# Helices across a ridge: a minibinder on a DUF1330 domain

## The starting design and how it sits

The target is a DUF1330 domain-containing protein from a Rhodospirillaceae bacterium, and the binder is an 84-residue helical minibinder. The structures here are predicted, and each verdict on binding is computed from those predicted interfaces; nothing was measured.

Target sequence: MACGYYVVELDVKHPEMMPRYRELIGPTLATFEGDVLAASENITHLEGEPAPLSRAVIIRFPSAEQAVAWFRSDDYAEALSIRDKACISRSYVVEGM

Starting design: MIKELIEFVYEIAKSEDFKELAAELIEKVKKLSDEEALRFIRIIEFVLSGVDYSKYERNKKFLESALAYMKAVVERNLLKKLNQ

Predicted complex (target, then binder):
């Protein structure tokens, strides 16, 4: 069946909070079968406005529904709260082929 | 299974008995399929900068090296399956 891709672009405003966020997110990705395909500040802007934020992460889940379920889960909630305080973010889920 | 392994990596990062615990980690990862092992390694690579090394900075370097080695082995195994 089609996978789901969680795509996020972010600017880190409070880098001191990010170690805790990364520690909390790890087990949640294991539980929801997330697979981290990209996590990088090495972004080449090709077209379109606005330009991308400075860092991007792509995580594949077994389905788009599972990606959304992870994002909205109690498991992820504490990590998300930290990320929301630490970062400006834009994210979405894209269904795969 | 992968969740417990991730939590175990956090324990290893803080431990004075790093070598013995790292050997145990390697044996546990060997029980995973190649696909599961790759997913585990990708999660750890993603979170590694968040792991608390407080007193044990050398643990970070050793853990990074062990993960890179395991990833290379797993990727080679997966490529061999695709080329069969």
């Amino acid at each position: 069946m089609a996978c789901g891709y969680y795509v996020v672009e972010l600017d880190v405003k409070h880098p001191e909070m990010m170690p805790r966020y990364r520690e909390l997110i790890g087990p949640t990705l294991a539980t929801f079968e997330g697979d981290v395909l990209a996590a990088s500040e090495n972004i080449t802007h090709l077209e379109g406005e606005p330009a991308p934020l400075s860092r991007a992460v792509i995580i594949r889940f077994p389905s788009a529904e599972q990606a959304v379920a992870w994002f909205r889960s109690d498991d992820y909630a504490e990590a998300l709260s930290i990320r929301d305080k630490a970062c400006i973010s834009r994210s979405y889920v894209v269904e795969g082929m | 299974m992968i969740k417990e392994l991730i939590e175990f990596v956090y324990e290893i990062a803080k431990s004075e008995d790093f070598k013995e615990l790292a050997a145990e980690l390697i044996e546990k990862v060997k029980k995973l399929s190649d696909e599961e092992a790759l997913r585990f390694i990708r999660i750890i690579e993603f979170v590694l900068s968040g792991v608390d090394y407080s007193k044990y900075e050398r643990n970070k370097k050793f853990l990074e090296s062990a993960l890179a080695y395991m990833k290379a082995v797993v990727e080679r195994n997966l490529l061999k399956k695709l080329n069969q």

Two of the binder's helices met the target in the starting model. From helix 1, Ile2 lay against the target's Ala30, Lys3 against Pro27, and Ile6 against Gly26 and Pro27. Tyr10, further along the same helix, packed on Glu23 and Pro27, and its side chain hydrogen bonded to the backbone of Glu23.

Helix 3 covered the rest of the site. Phe46 reached into an apolar pocket formed by the target's Ile25, Leu29, Val36, Ala39 and Val57, with Ile43 beside it on Gly26 and Leu29. Val47 rested on Arg22, and Ser49 hydrogen bonded to that same residue. At the other edge, Arg39 hydrogen bonded to the backbone of Leu29 and Gly34 and lay over Glu33, Gly34 and Asp35. Arg42 formed a salt bridge with Asp35 and packed on Val36, though it also sat near the like charge of the target's Arg60.

Each candidate below was built from the parent sequence, meaning the best design up to that point, and was judged against it.

## Tyr10 on helix 1 and Phe46 on helix 3

The first candidate carried Lys3Ala + Tyr10Ala, and it was less likely to bind than the parent sequence, by the model. Lys3 had packed on the target's Pro27, while Ala3 made only faint contact with Pro27, Ala30 and Thr31. Ala10 had no lasting contact at all, so both the packing on Glu23 and Pro27 and the hydrogen bond were gone. Ile43 picked up a contact with Ala30, which did not make up the difference. Alanine is probably too small to replace either side chain, but the pair does not show which loss mattered more. The parent sequence stayed as it was.

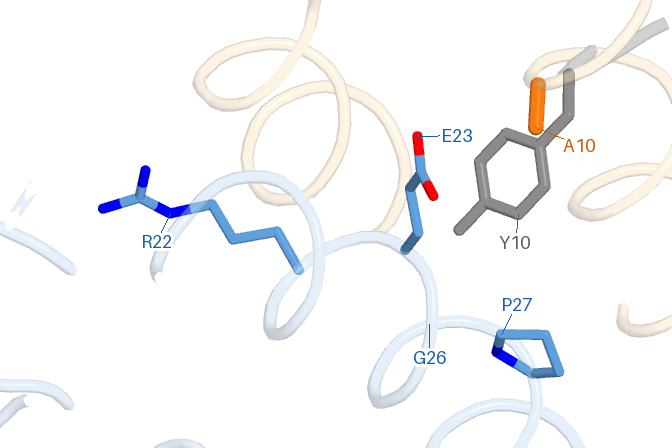
Tyr10Ala near the target's Arg22, Glu23, Gly26 and Pro27, with the old side chain in gray, the new one in orange and the target's residues in blue. Each close-up shows one of several predicted models, with close polar atoms joined by dashes; the description keeps to bonds found in a majority of the models.

The next candidate made a single change, Phe46Leu, and came out behind in the prediction. Phe46 had touched five target residues: Ile25, Leu29, Val36, Ala39 and Val57. Leu46 kept Ile25 and Val36 and lost the other three. Both side chains are apolar, so the likely problem is size, with leucine filling less of the pocket than the aromatic ring did. Phe46 was kept.

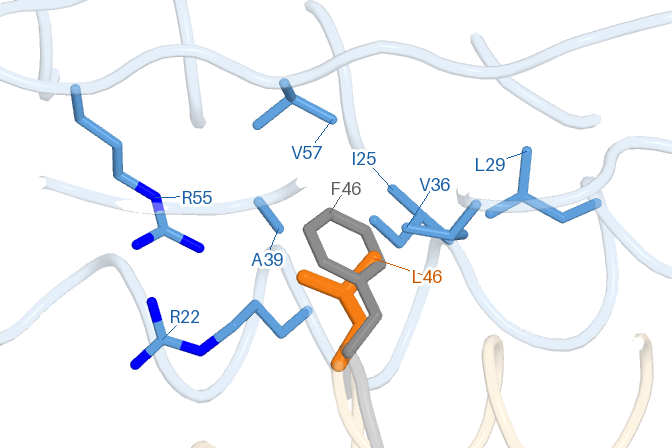
Phe46Leu near the target's Arg22, Ile25, Leu29, Val36, Ala39, Arg55 and Val57.

Tyr10Gln, tried alone, gave a predicted loss. Gln10 still hydrogen bonded to the backbone of the target's Glu23, as Tyr10 had, but it no longer packed on Glu23 or Pro27. Around it, Glu7 gained contact with Pro27, while Ile6 let go of that residue and Arg39 lost its hydrogen bond to the backbone of Leu29. The hydrogen bond by itself was evidently not enough, and the missing aromatic packing is a reasonable suspect. Tyr10 remained in the parent sequence.

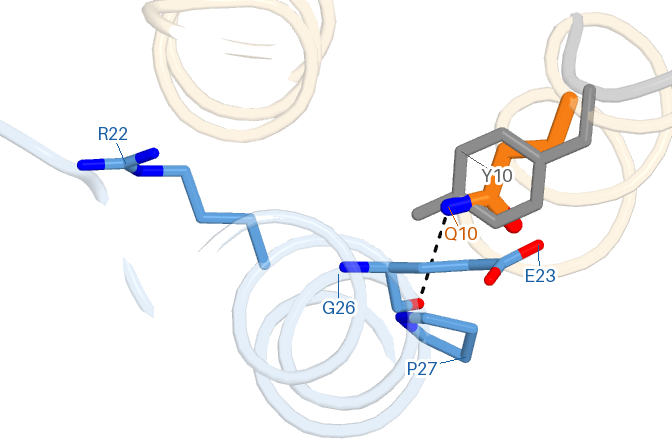
Tyr10Gln near the target's Arg22, Glu23, Gly26 and Pro27.

## The arginines of helix 3 and the target's Asp35

Arg39Lys + Arg42Gly came next, and the prediction put this candidate far behind the parent sequence. Arg39 had held the backbone of the target's Leu29 and Gly34, and Arg42 had paired with Asp35. With both replaced, the model could not place the binder with confidence, so there are no new contacts to read. Lysine keeps the positive charge at 39, whereas glycine has no side chain with which to answer Asp35; that may be the heavier loss, though the two changes were not separated. Neither was carried forward.

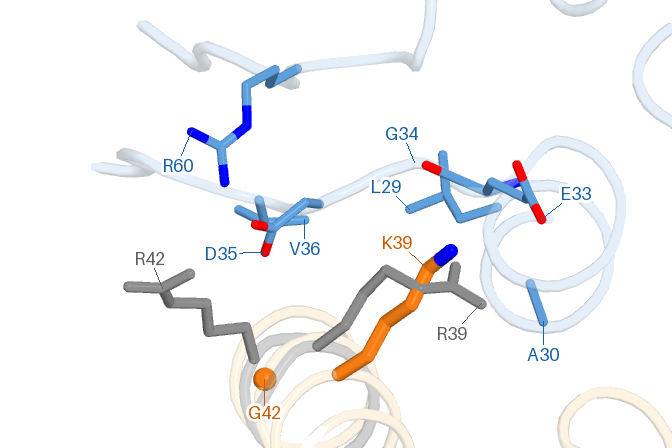
Arg39Lys and Arg42Gly near the target's Leu29, Ala30, Glu33, Gly34, Asp35, Val36 and Arg60.

In another candidate, Tyr10Arg + Arg42Phe, the changes fell on both helices, and together they were expected to hurt binding badly. The parent's Tyr10 packed on the target's Glu23 and Pro27, and its Arg42 formed the salt bridge with Asp35. Again the predicted complex was too uncertain for its contacts to be trusted. Phenylalanine is uncharged and cannot replace the salt bridge, which may account for part of the drop, but Tyr10 was lost at the same time. Both original residues stayed.

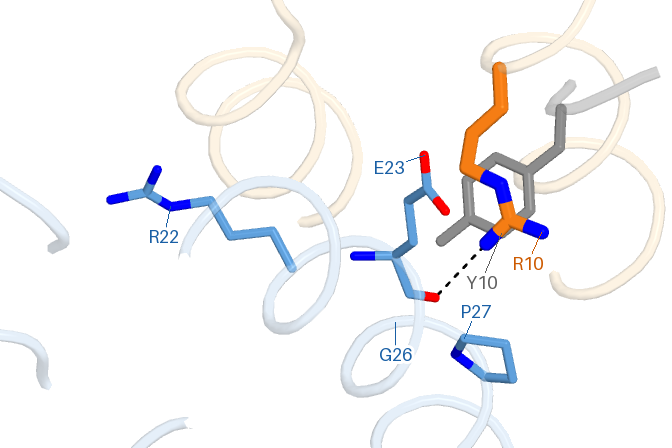
Tyr10Arg near the target's Arg22, Glu23, Gly26 and Pro27.

## The loop after helix 3, and the helix's apolar face

Val51Leu altered a loop residue just past helix 3, and the resulting candidate was more likely to bind, by the model. Neither Val51 nor Leu51 had a lasting contact with the target, and no other contact was seen to change. The interface therefore does not explain the gain. Leu51 was carried forward into the parent sequence.

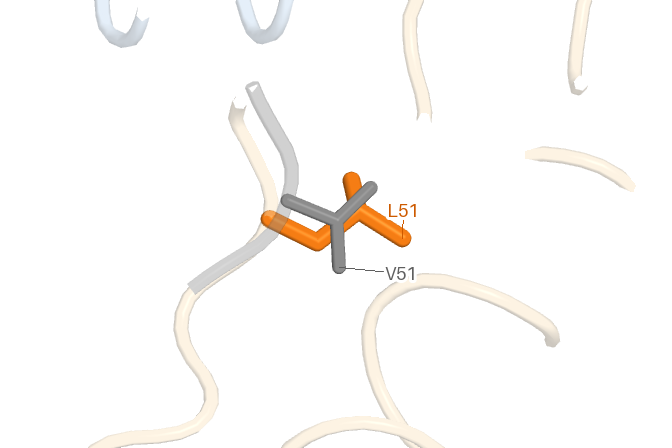
Val51Leu in the loop after helix 3, with no target residue close enough to be drawn.

Ile43Val + Val47Thr returned to the buried side of helix 3, and a predicted loss followed. Val43 still packed on the target's Gly26 and Leu29, and Thr47 still packed on Arg22, just as the parent's residues had. The recorded difference lay nearby, where Arg39 gave up its hydrogen bond to the backbone of Gly34. Valine is smaller than isoleucine and threonine more polar than valine, so a weaker apolar fit is possible, but the pair cannot be split. The parent sequence kept Ile43 and Val47.

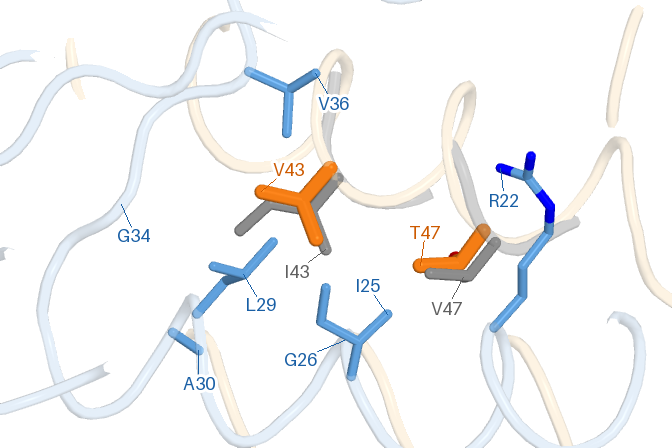
Ile43Val and Val47Thr near the target's Arg22, Ile25, Gly26, Leu29, Ala30, Gly34 and Val36.

## Helix 1 along Pro27 and Ala30

Glu7Leu + Glu57Pro paired a position on helix 1 with one on helix 4, and this candidate came out ahead in the prediction. Glu7 had no more than grazed the target's Pro27, and Leu7 did the same. Position 57 was away from the target before and after. The contacts leave the improvement unexplained, and it cannot be assigned to either change. Leu7 and Pro57 both joined the parent sequence.

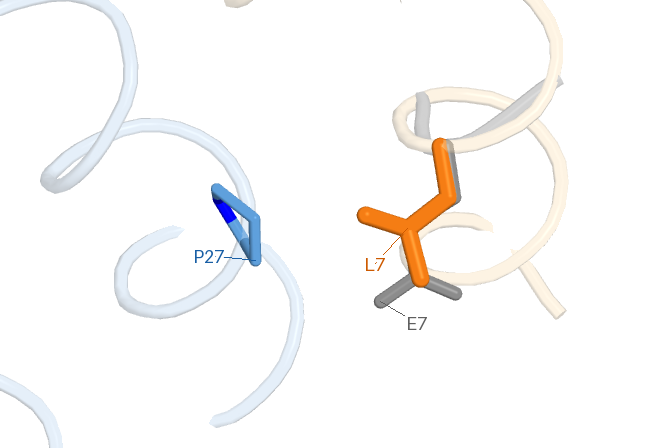
Glu7Leu near the target's Pro27.

Lys3Val, a single change near the start of helix 1, left predicted binding essentially level with the parent sequence. Lys3 packed on the target's Pro27; Val3 packed on Ala30 and Thr31 instead, and Ile43 gained Ala30 as well. One small set of contacts was exchanged for another, which fits the even result. With no advantage shown, Lys3 was retained.

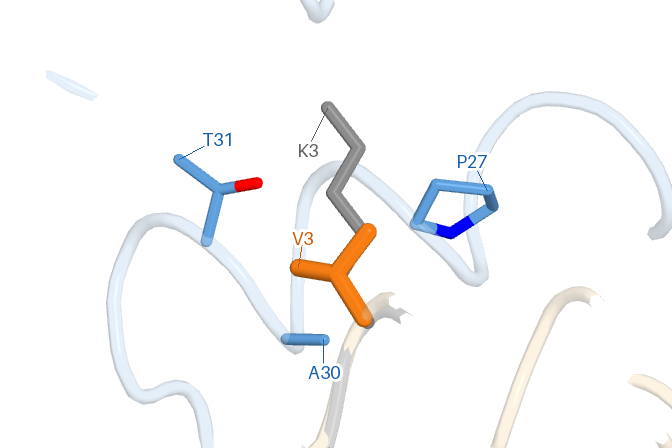
Lys3Val near the target's Pro27, Ala30 and Thr31.

Lys3Tyr + Gly50Phe introduced two aromatic side chains, and the model made this candidate far less likely to bind. Tyr3 packed on the target's Pro27, as Lys3 had. Gly50 had lightly touched Pro19, Arg22 and Glu23, while Phe50 packed on Met18, Pro19 and Arg22. On paper that is more contact, so the contacts do not explain the large drop. The bulk of phenylalanine in place of glycine may have carried a cost, though Tyr3 cannot be cleared. Both changes were dropped.

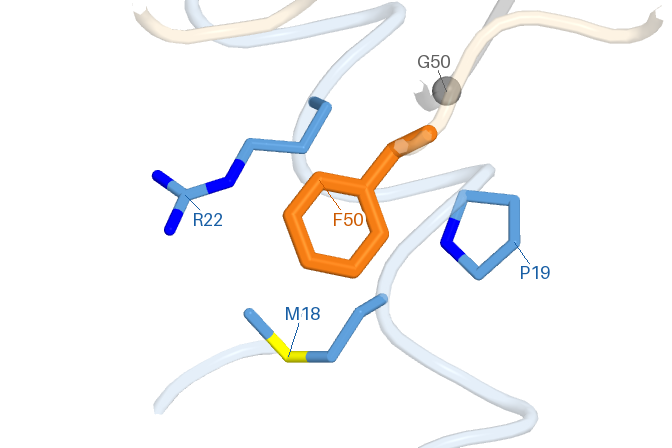
Gly50Phe near the target's Met18, Pro19 and Arg22.

Ile2Met + Tyr10Leu was the next pair on helix 1, and it was expected to hurt. Met2 packed on the target's Ala30 exactly as Ile2 had. Leu10 kept contact with Glu23 but lost Pro27 and the hydrogen bond to Glu23's backbone. There were compensations: Leu7 now packed on Pro27, Lys14 formed a salt bridge with Glu23, and the backbone of Phe46 hydrogen bonded to Arg22. Phe46, however, lost Leu29. Leucine has neither tyrosine's ring nor its hydroxyl, a plausible source of the loss, although this pair alone does not prove it. The parent sequence was unchanged.

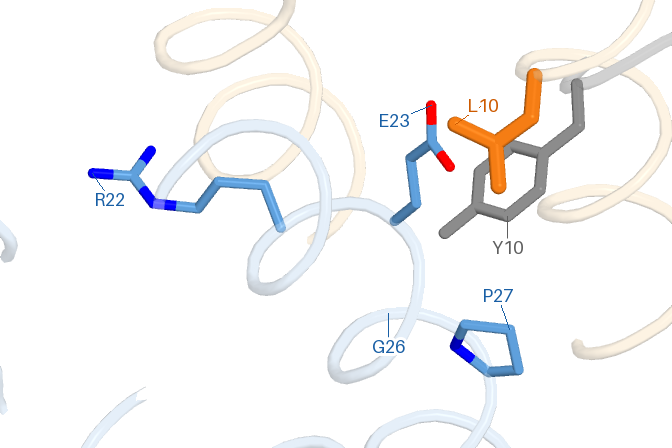
Tyr10Leu near the target's Arg22, Glu23, Gly26 and Pro27.

Ile2Met + Ile6Val kept Tyr10 in place, and a predicted gain resulted. Met2 packed on the target's Ala30 and Val6 on Gly26 and Pro27, the same partners the two isoleucines had. The one addition was Ile43 packing on Ala30. That contact may have helped, but it also appeared with Lys3Val, where binding was predicted to be level, so it is not a full explanation. Met2 and Val6 entered the parent sequence together, and their shares of the gain are unknown.

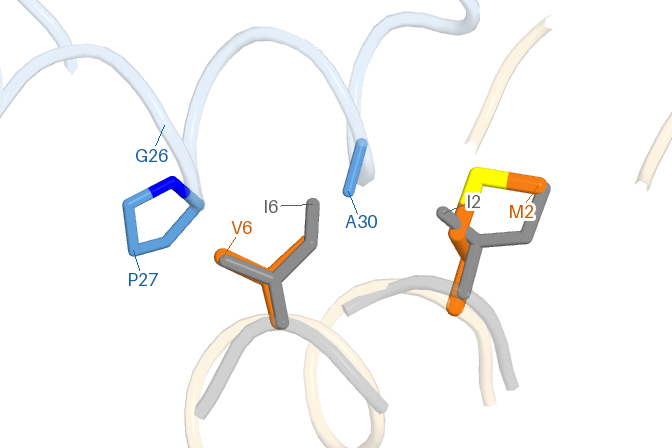
Ile2Met and Ile6Val near the target's Gly26, Pro27 and Ala30.

Tyr10Leu was then made alone in this updated parent sequence, and it fell behind in the prediction. Leu10 again packed on the target's Glu23 without reaching Pro27, and again lacked the hydrogen bond. Leu7 on Pro27, the Lys14 salt bridge with Glu23 and the Phe46 backbone hydrogen bond to Arg22 all reappeared, while Val47 lost its packing on Arg22. Here the loss belongs to Tyr10Leu itself, and the new contacts evidently did not repay what tyrosine had supplied. Tyr10 stayed.

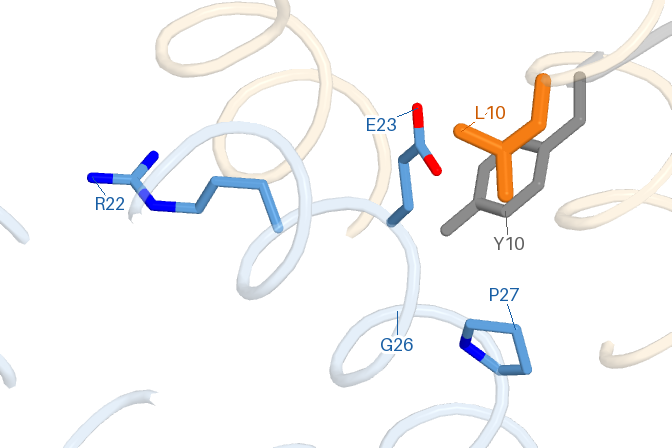
Tyr10Leu, made alone, near the target's Arg22, Glu23, Gly26 and Pro27.

## Ile43 over Gly26, Leu29 and Ala30

Ile43Ser, a single change at the middle of helix 3, brought a large predicted loss. In the parent sequence Ile43 packed on the target's Gly26, Leu29 and Ala30. With Ser43 the model no longer gave a dependable placement, so its contacts cannot be described. A small polar side chain is a poor match for this apolar patch, which probably explains much of the result. Ile43 was kept.

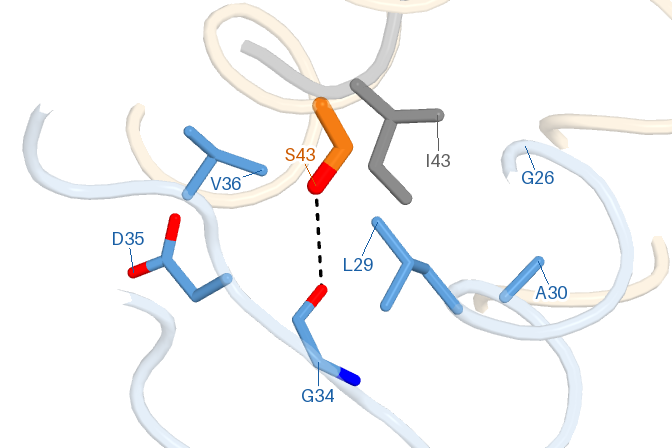
Ile43Ser near the target's Gly26, Leu29, Ala30, Gly34, Asp35 and Val36.

Ile43Tyr + Ser49Ala tested a larger side chain at the same spot, and the candidate came out far behind in the prediction. Ile43 had its three apolar partners, and Ser49 by this stage only brushed the target's Arg22. Confidence in the complex was lost once more, leaving no contacts to compare. Tyrosine may be too bulky where isoleucine fitted, but Ser49Ala came with it, so the inference is tentative. Neither change was adopted.

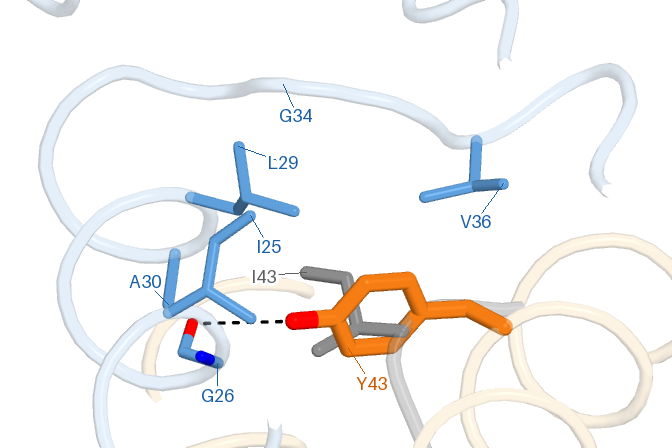
Ile43Tyr near the target's Ile25, Gly26, Leu29, Ala30, Gly34 and Val36.

## Tyr10 and Arg42 changed together

Tyr10Phe + Arg42Leu was much less likely to bind than the parent sequence, by the model. Phe10 still packed on the target's Glu23 and Pro27, but without the hydrogen bond to Glu23's backbone. Leu42 merely skimmed Asp35 and Val36, and the salt bridge was gone. Leu7 gained Pro27, Lys14 paired with Glu23, and Arg39 formed a salt bridge with Glu33 while losing its hydrogen bonds to the backbone of Leu29 and Gly34 and its packing on Gly34. Leucine cannot pair with Asp35, a likely contributor, yet the missing tyrosine hydroxyl may also count. The parent sequence stood.

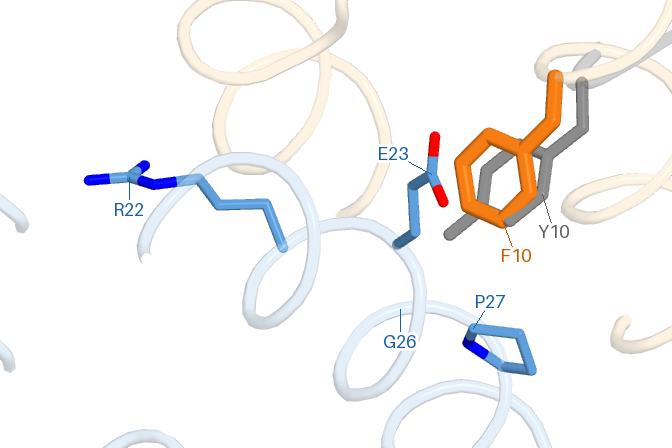
Tyr10Phe near the target's Arg22, Glu23, Gly26 and Pro27.

## The final design and what this target wants

The best design was therefore the parent sequence carrying Ile2Met, Ile6Val, Glu7Leu, Val51Leu and Glu57Pro. By the model, it was far more likely to bind than the starting design.

Final design: MMKELVLFVYEIAKSEDFKELAAELIEKVKKLSDEEALRFIRIIEFVLSGLDYSKYPRNKKFLESALAYMKAVVERNLLKKLNQ

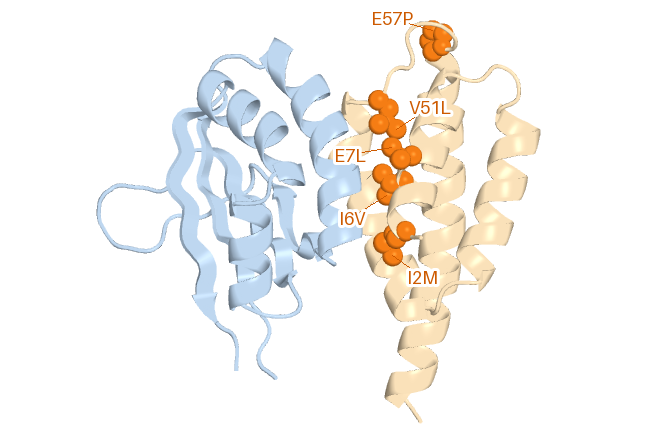
The whole final complex, with the target in pale blue, the binder in pale orange and the side chains that differ from the start as orange spheres.

The predictions favor a binder that keeps its main anchors. Position 10 wants tyrosine: glutamine kept the hydrogen bond without the packing, leucine kept some packing without the hydrogen bond, and each fell short alone. Position 46 wants the full size of phenylalanine in the pocket around Ile25, Leu29, Val36, Ala39 and Val57. Position 43 wants an apolar side chain, and isoleucine did best; serine was clearly unfavorable, while valine and tyrosine were tried only alongside other changes.

Facing Asp35, arginine at position 42 looks important, since every candidate that lost it fell far behind. Each also carried a second change, so that lesson is strong but not isolated. Arg39, with its hydrogen bonds to the target's backbone, is worth keeping on similar, less certain grounds.

Helix 1 is more forgiving at its start. Lysine and valine were predicted equal at position 3, and methionine at 2 with valine at 6 was favored as a pair. Filling position 50 with a large aromatic is best avoided, with the caution that it was tested only beside Lys3Tyr. Finally, the changes at positions 7, 51 and 57 accompanied predicted gains with little or no contact with the target, a reminder that residues outside the interface deserve attention even when the contacts cannot say why.